Side-chain choices for a minibinder against a CheY-like receiver

This site on a CheY-like receiver from Ignavibacteria poses a problem of mixed chemistry: oily side chains lie among serines and charges of both signs. A binder has to cover the oily surface without leaving polar groups cut off from both water and partners.

Target sequence: MIGGNKKYSVLVVEDETENLKFLTTLLSRYFNVLTCKSESEFFSSAISNRFDLILMDISLSGEKSGLKIIKSLREIPIFKTIPIICLSAHIAESDKIEALEAGANYYLRKPVQNKILIDTILNLLGQDNKSSIQ

Starting 70-residue minibinder: NPPTLEEIFKALEFYKVAGSDPEYRKALEAFLLELGYTPEEVEEMFEGAKKDPEETAEKFLAKWRARNAQ

Computed backbone of the complex, before any changes:
């Protein structure tokens, strides 16, 4: 019966400055927002902080490094069940399948409506992977 | 900021799982170097992590504290 006044923390991984600024402004109304713009910043942030959900923008220029990060995270016990949402500008169904197979919990194609993004985050945090006995 | 035991331990656990990937090893090494460890110390930390990451994290935190208490 302990009511928490805890605000969930969301790590946003996005290398484009204006997109990161937009997501931070939007999400800070509801969450504590942690940000990183690179793989090295991701490791620093993951080591130095605790967070409840990762928002991974995988439509970064160049390689699909976000999926590689997700695969590695799922091998580490403390990150095995953390909710991960992928954001992508890619439209092919194979890209969505690849993200889910890497270990993402949900995939959203950009552009995404603000309400849909917030509701998706809240739904995944509400589940918390509190996997109960089924 | 001073490192915590948890931060060093997490870095070493990341190394055990993902350190065979050269890019991840490089990122983990950069993190430890920024904390103030020497390249030789980072190699010792990675070697120790293969056996006992908790003991290694405790050892190198103590080393960091001794260095920064002077």

Every gain, loss or tie below, like every structure, is computed rather than measured. Each design makes one or more swaps in the current lead, initially the starting binder, and replaces it only if favored over it. Swaps always name binder residues.

1. What does F31H do in helix 2, where the binder's phenylalanine rests against target S44 and I47? Result: Predicted affinity is about the same. Histidine keeps the I47 contact but not the one with S44, suggesting that a smaller, more polar ring can serve here.

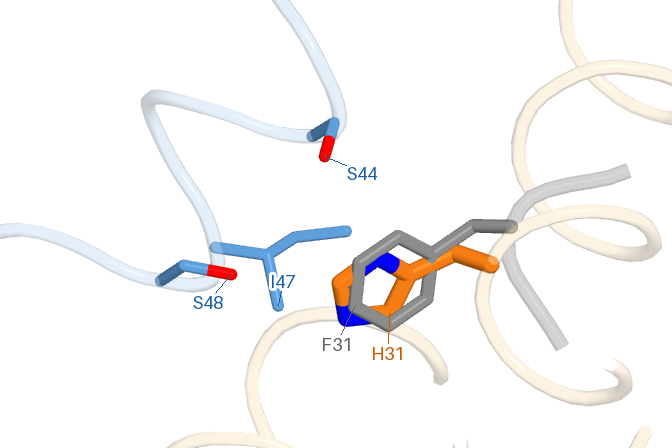
F31H beside target S44, I47 and S48, with the old side chain gray, the new one orange and target residues blue. Dashes in these pictures mark polar contacts in a single prediction; some don't hold up in repeat predictions, and the text doesn't count them.

2. How does F31Y fare, adding a hydroxyl to the ring that meets target S44 and I47? Result: The calculation has no clear preference. Tyrosine touches only I47, and its hydroxyl appears to add nothing useful.

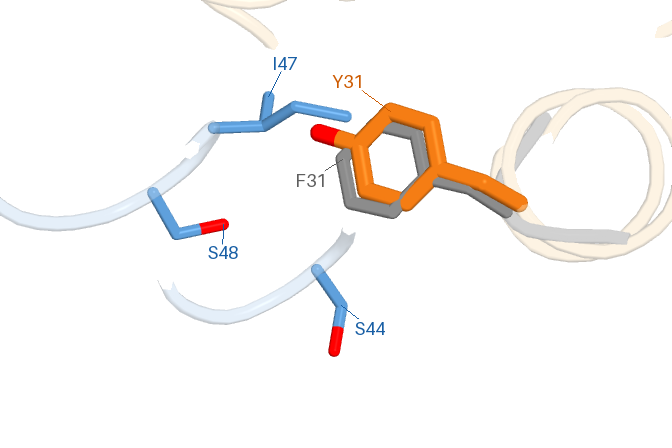
F31Y with target S44, I47 and S48.

3. What follows from F14Y + E23Y + Y24D? Binder F14, in helix 1, sits in a pocket of target F43, A46, I47, L73, I76 and F79. In helix 2, E23 lies near the like-charged target E39, while Y24 touches target E39, F43 and K68 and hydrogen-bonds to the backbone of K68 and I69. Result: Predicted affinity falls, and the binder cannot be placed reliably. Added polarity beside oily residues may contribute, but no swap is isolated.

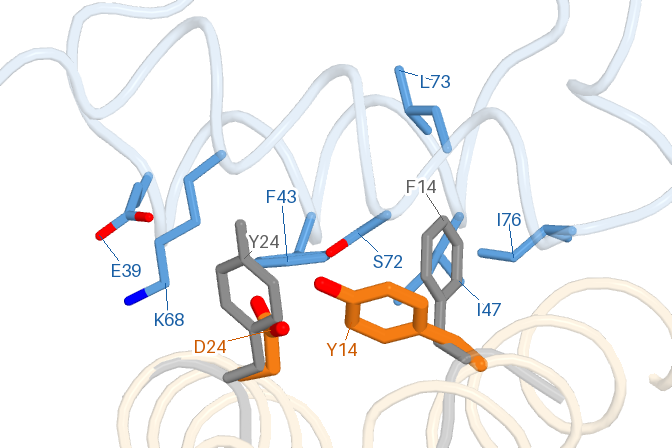
F14Y and Y24D, overlaid on the earlier pose, near target E39, F43, I47 and K68.

4. How does F31W, with its double ring, compare with the phenylalanine against target S44 and I47? Result: It is disfavored by the calculation, and its binding position is uncertain. Since histidine and tyrosine are tolerated, tryptophan may be too bulky.

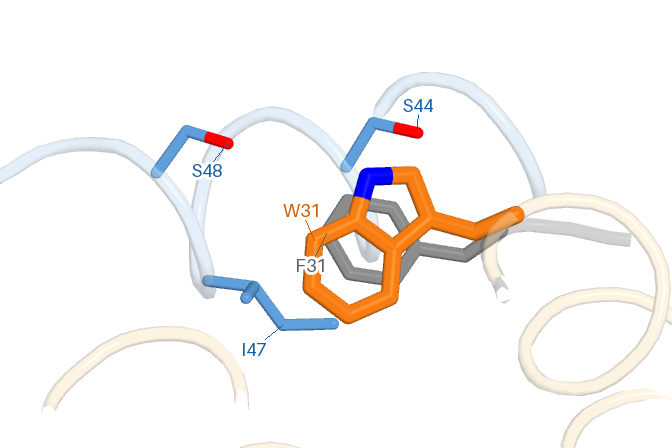
F31W, overlaid on the earlier pose, beside target S44, I47 and S48.

5. What happens with F14V + V17N + E23I? These replace the pocket phenylalanine, a helix 1 valine touching target E75, and the glutamate near target E39. Result: Predicted affinity falls, with no dependable model of the complex. Valine may underfill the pocket, though the other swaps could also matter.

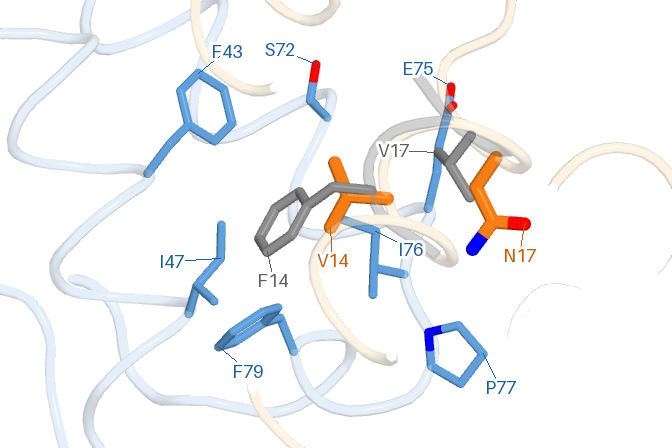
F14V and V17N, overlaid on the earlier pose, near target F43, E75, I76 and F79.

6. What is the effect of E7A + F14A + A27S? Binder E7, in helix 1, touches target I47 and hydrogen-bonds to target S48; F14 occupies the pocket; and A27, in helix 2, meets target S40 and F43. Result: The calculation disfavors this design and leaves its placement unsettled. Losing the ring and a hydrogen bond plausibly hurts, but their shares are unknown.

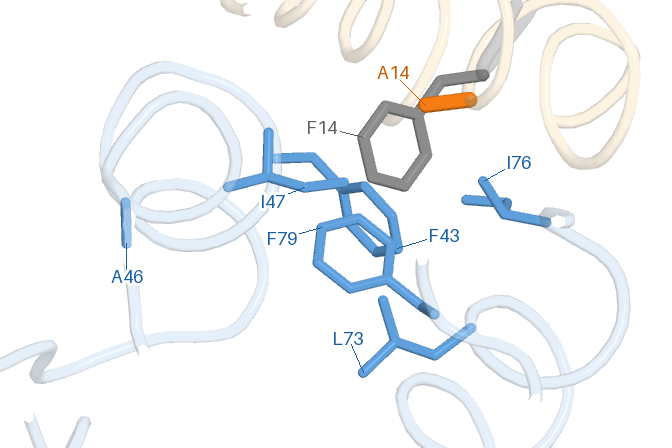
F14A among target F43, A46, I47, L73, I76 and F79.

7. What does F14E alone do in the pocket around target F43, I47 and L73? Result: Predicted affinity falls, and no clear binding arrangement emerges. Burying a carboxylate among hydrocarbons is costly, which probably compounds the loss of the ring's packing.

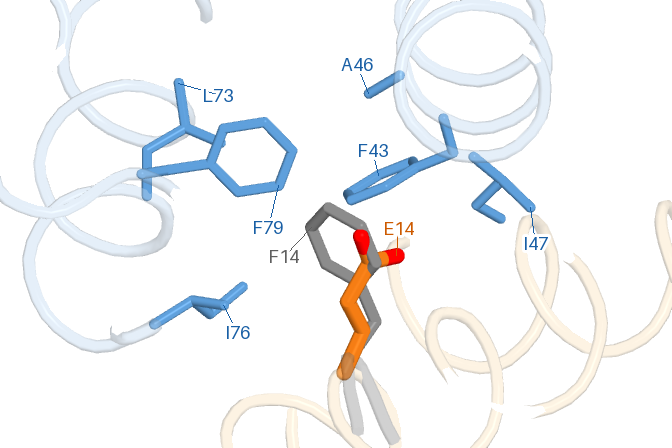
F14E, overlaid on the earlier pose, among target F43, I47, L73 and F79.

8. How does Y24P fare, replacing the tyrosine that touches target E39, F43 and K68 and hydrogen-bonds to the target backbone? Result: Predicted affinity rises, and this becomes the current lead. Proline still meets E39 and F43 but gives up K68 and the hydrogen bonds. The contacts do not explain the gain; proline's rigidity may suit the start of helix 2.

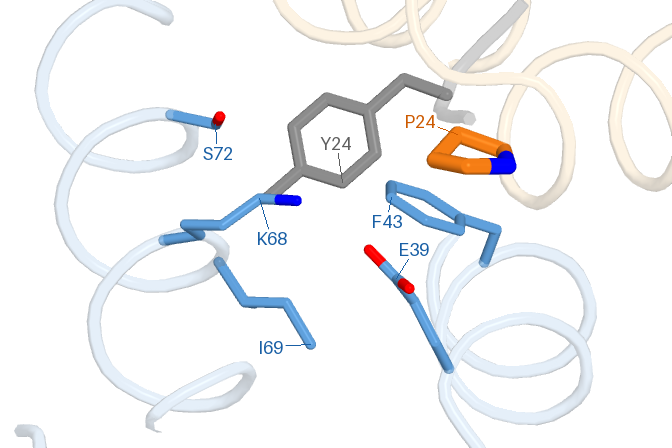
Y24P with target E39, F43, K68 and I69.

9. What does P24R do where the proline now lies against target E39 and F43? Result: It is disfavored by the calculation. Arginine touches F43 and forms a salt bridge with E39, but approaches the positive target K68. Binder D21 loses its salt bridge to K68, and binder A27 its contact with target S40. These costs seem to outweigh the new ion pair.

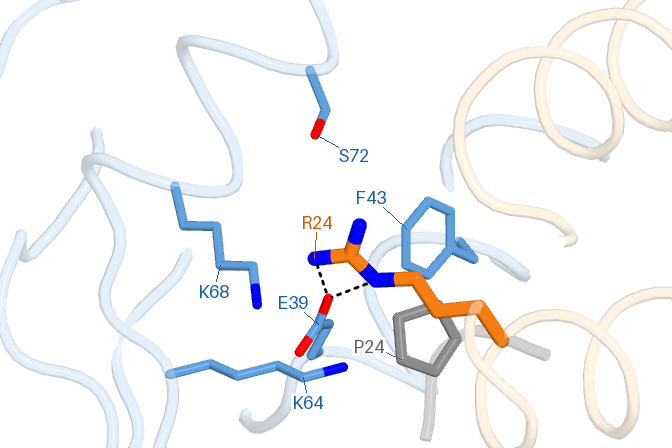
P24R with target E39, F43 and K68.

10. What comes of E7N, given that in the current lead this glutamate only leans on target I47? Result: The calculation favors it, and the swap is carried forward. Asparagine hydrogen-bonds to the I47 backbone, and binder E23 gains contact with target E39. A likely reason is that an amide can donate a hydrogen bond, which a carboxylate cannot.

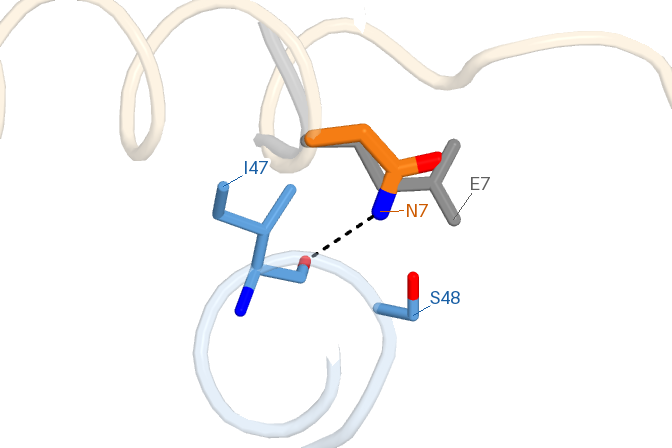
E7N beside target I47 and S48.

11. What about N7R + K10R + F31G? Binder N7 bonds to the target I47 backbone, and F31 touches that same residue. K10, in helix 1, bonds to the backbone of target A46 and N49 and lies along I47, I78 and F79. Result: Predicted affinity falls steeply, leaving no trustworthy placement. The arginines may fit the backbone sites poorly, and glycine removes a ring and may loosen the helix; these effects cannot be separated.

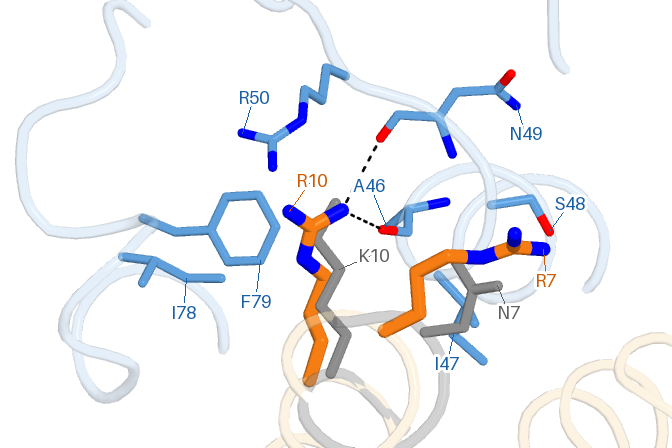
K10R and N7R near target A46, I47, N49, I78 and F79.

12. What does L28A + E29A + E55A do? Binder L28, in helix 2, only grazes target I47, while its neighbor E29 and helix 4's E55 make no lasting target contact. Result: Predicted affinity rises sharply, and all three swaps join the current lead. The alanines add no contacts themselves. Elsewhere, binder E6 gains target I78, binder A27 trades target S40 for F43, and target E39 loses binder P24 while nearing the like-charged binder D21. These mixed changes do not explain so large a gain. The binder may settle differently, but no single swap can be credited.

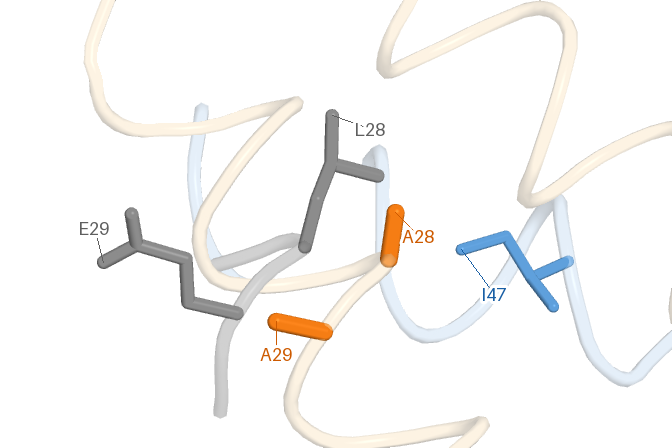
L28A and E29A with target I47.

13. How does P22E + E23A + A30S fare in helix 2, where E23 meets target E39 and F43 and the other two have no consistent target partner? Result: Predicted affinity holds roughly level, so the current lead stays. Alanine keeps both contacts, suggesting that position 23 does not need its carboxylate.

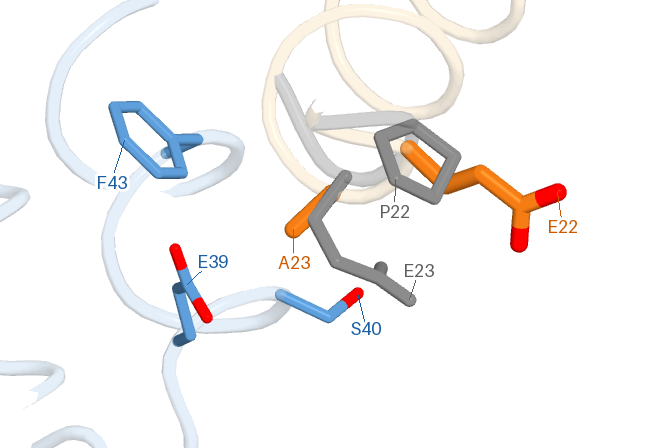
E23A and P22E near target E39, S40 and F43.

14. What follows from E23L + A27E + F31I? Binder E23 touches target E39 and F43, binder A27 also meets F43, and binder F31 rests on target I47. Result: The calculation strongly disfavors it and finds no convincing placement. Glutamate may crowd F43, or isoleucine may be a poor substitute for a ring; neither is tested alone.

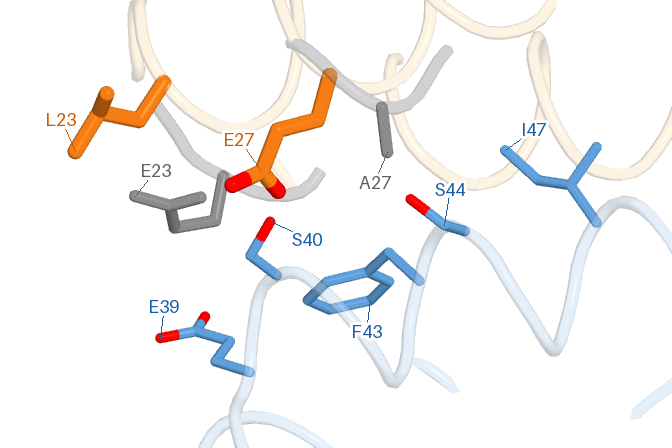
A27E and E23L, overlaid on the earlier pose, near target E39, S40 and F43.

15. How does F14M, oily but flexible, compare with the ring in the target pocket? Result: Predicted affinity falls. Methionine reaches target F43, I47 and I76 but loses A46, L73 and F79, so shape appears to matter as well as oiliness.

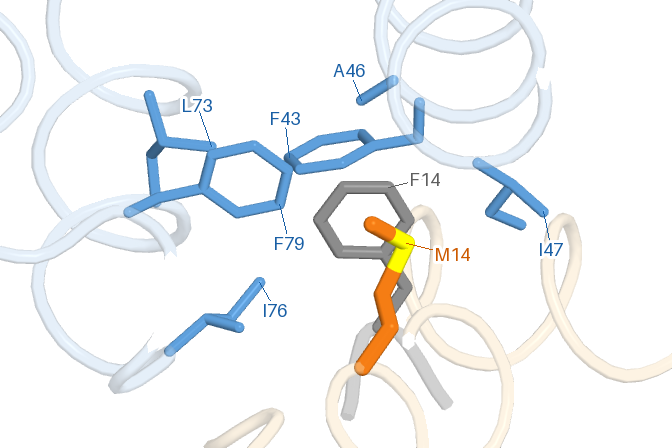
F14M among target F43, A46, I47, L73, I76 and F79.

16. What does F31M do where the ring rests on target I47? Result: It is strongly disfavored by the calculation. Methionine keeps I47 and adds target S48, so the contacts do not account for the drop. Taken with the other swaps here, this suggests a preference for a flat, single ring.

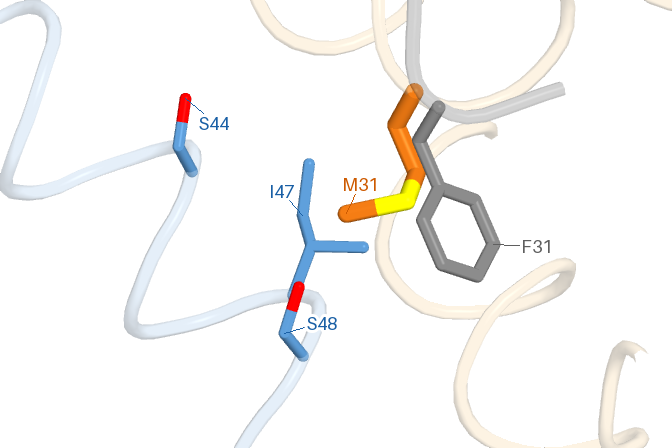
F31M with target S44, I47 and S48.

The best overall is design 12, which carries E7N + Y24P + L28A + E29A + E55A and has far higher predicted affinity than the start.

Final sequence: NPPTLENIFKALEFYKVAGSDPEPRKAAAAFLLELGYTPEEVEEMFEGAKKDPEATAEKFLAKWRARNAQ

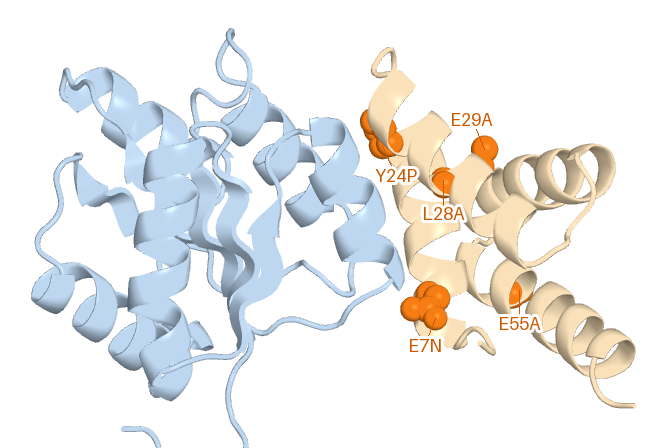
The final complex, with the target pale blue, the binder pale orange and side chains that differ from the start as orange spheres.

The predictions favor a binder that covers the oily surface around target F43 and I47. Binder F14 fills the pocket, and position 31 takes a single aromatic ring against I47. Compact P24 and A27 lie over target F43. Around this core, binder N7 and K10 hydrogen-bond to the target backbone, while binder E6 and D21, never varied, form salt bridges with target R50 and K68 respectively. Alanines at binder positions 28, 29 and 55 are favored as a set despite little direct contact.

The predictions argue against a charge or flexible chain at binder position 14, tryptophan or methionine at 31, and arginine at 24, where it sits close to target K68.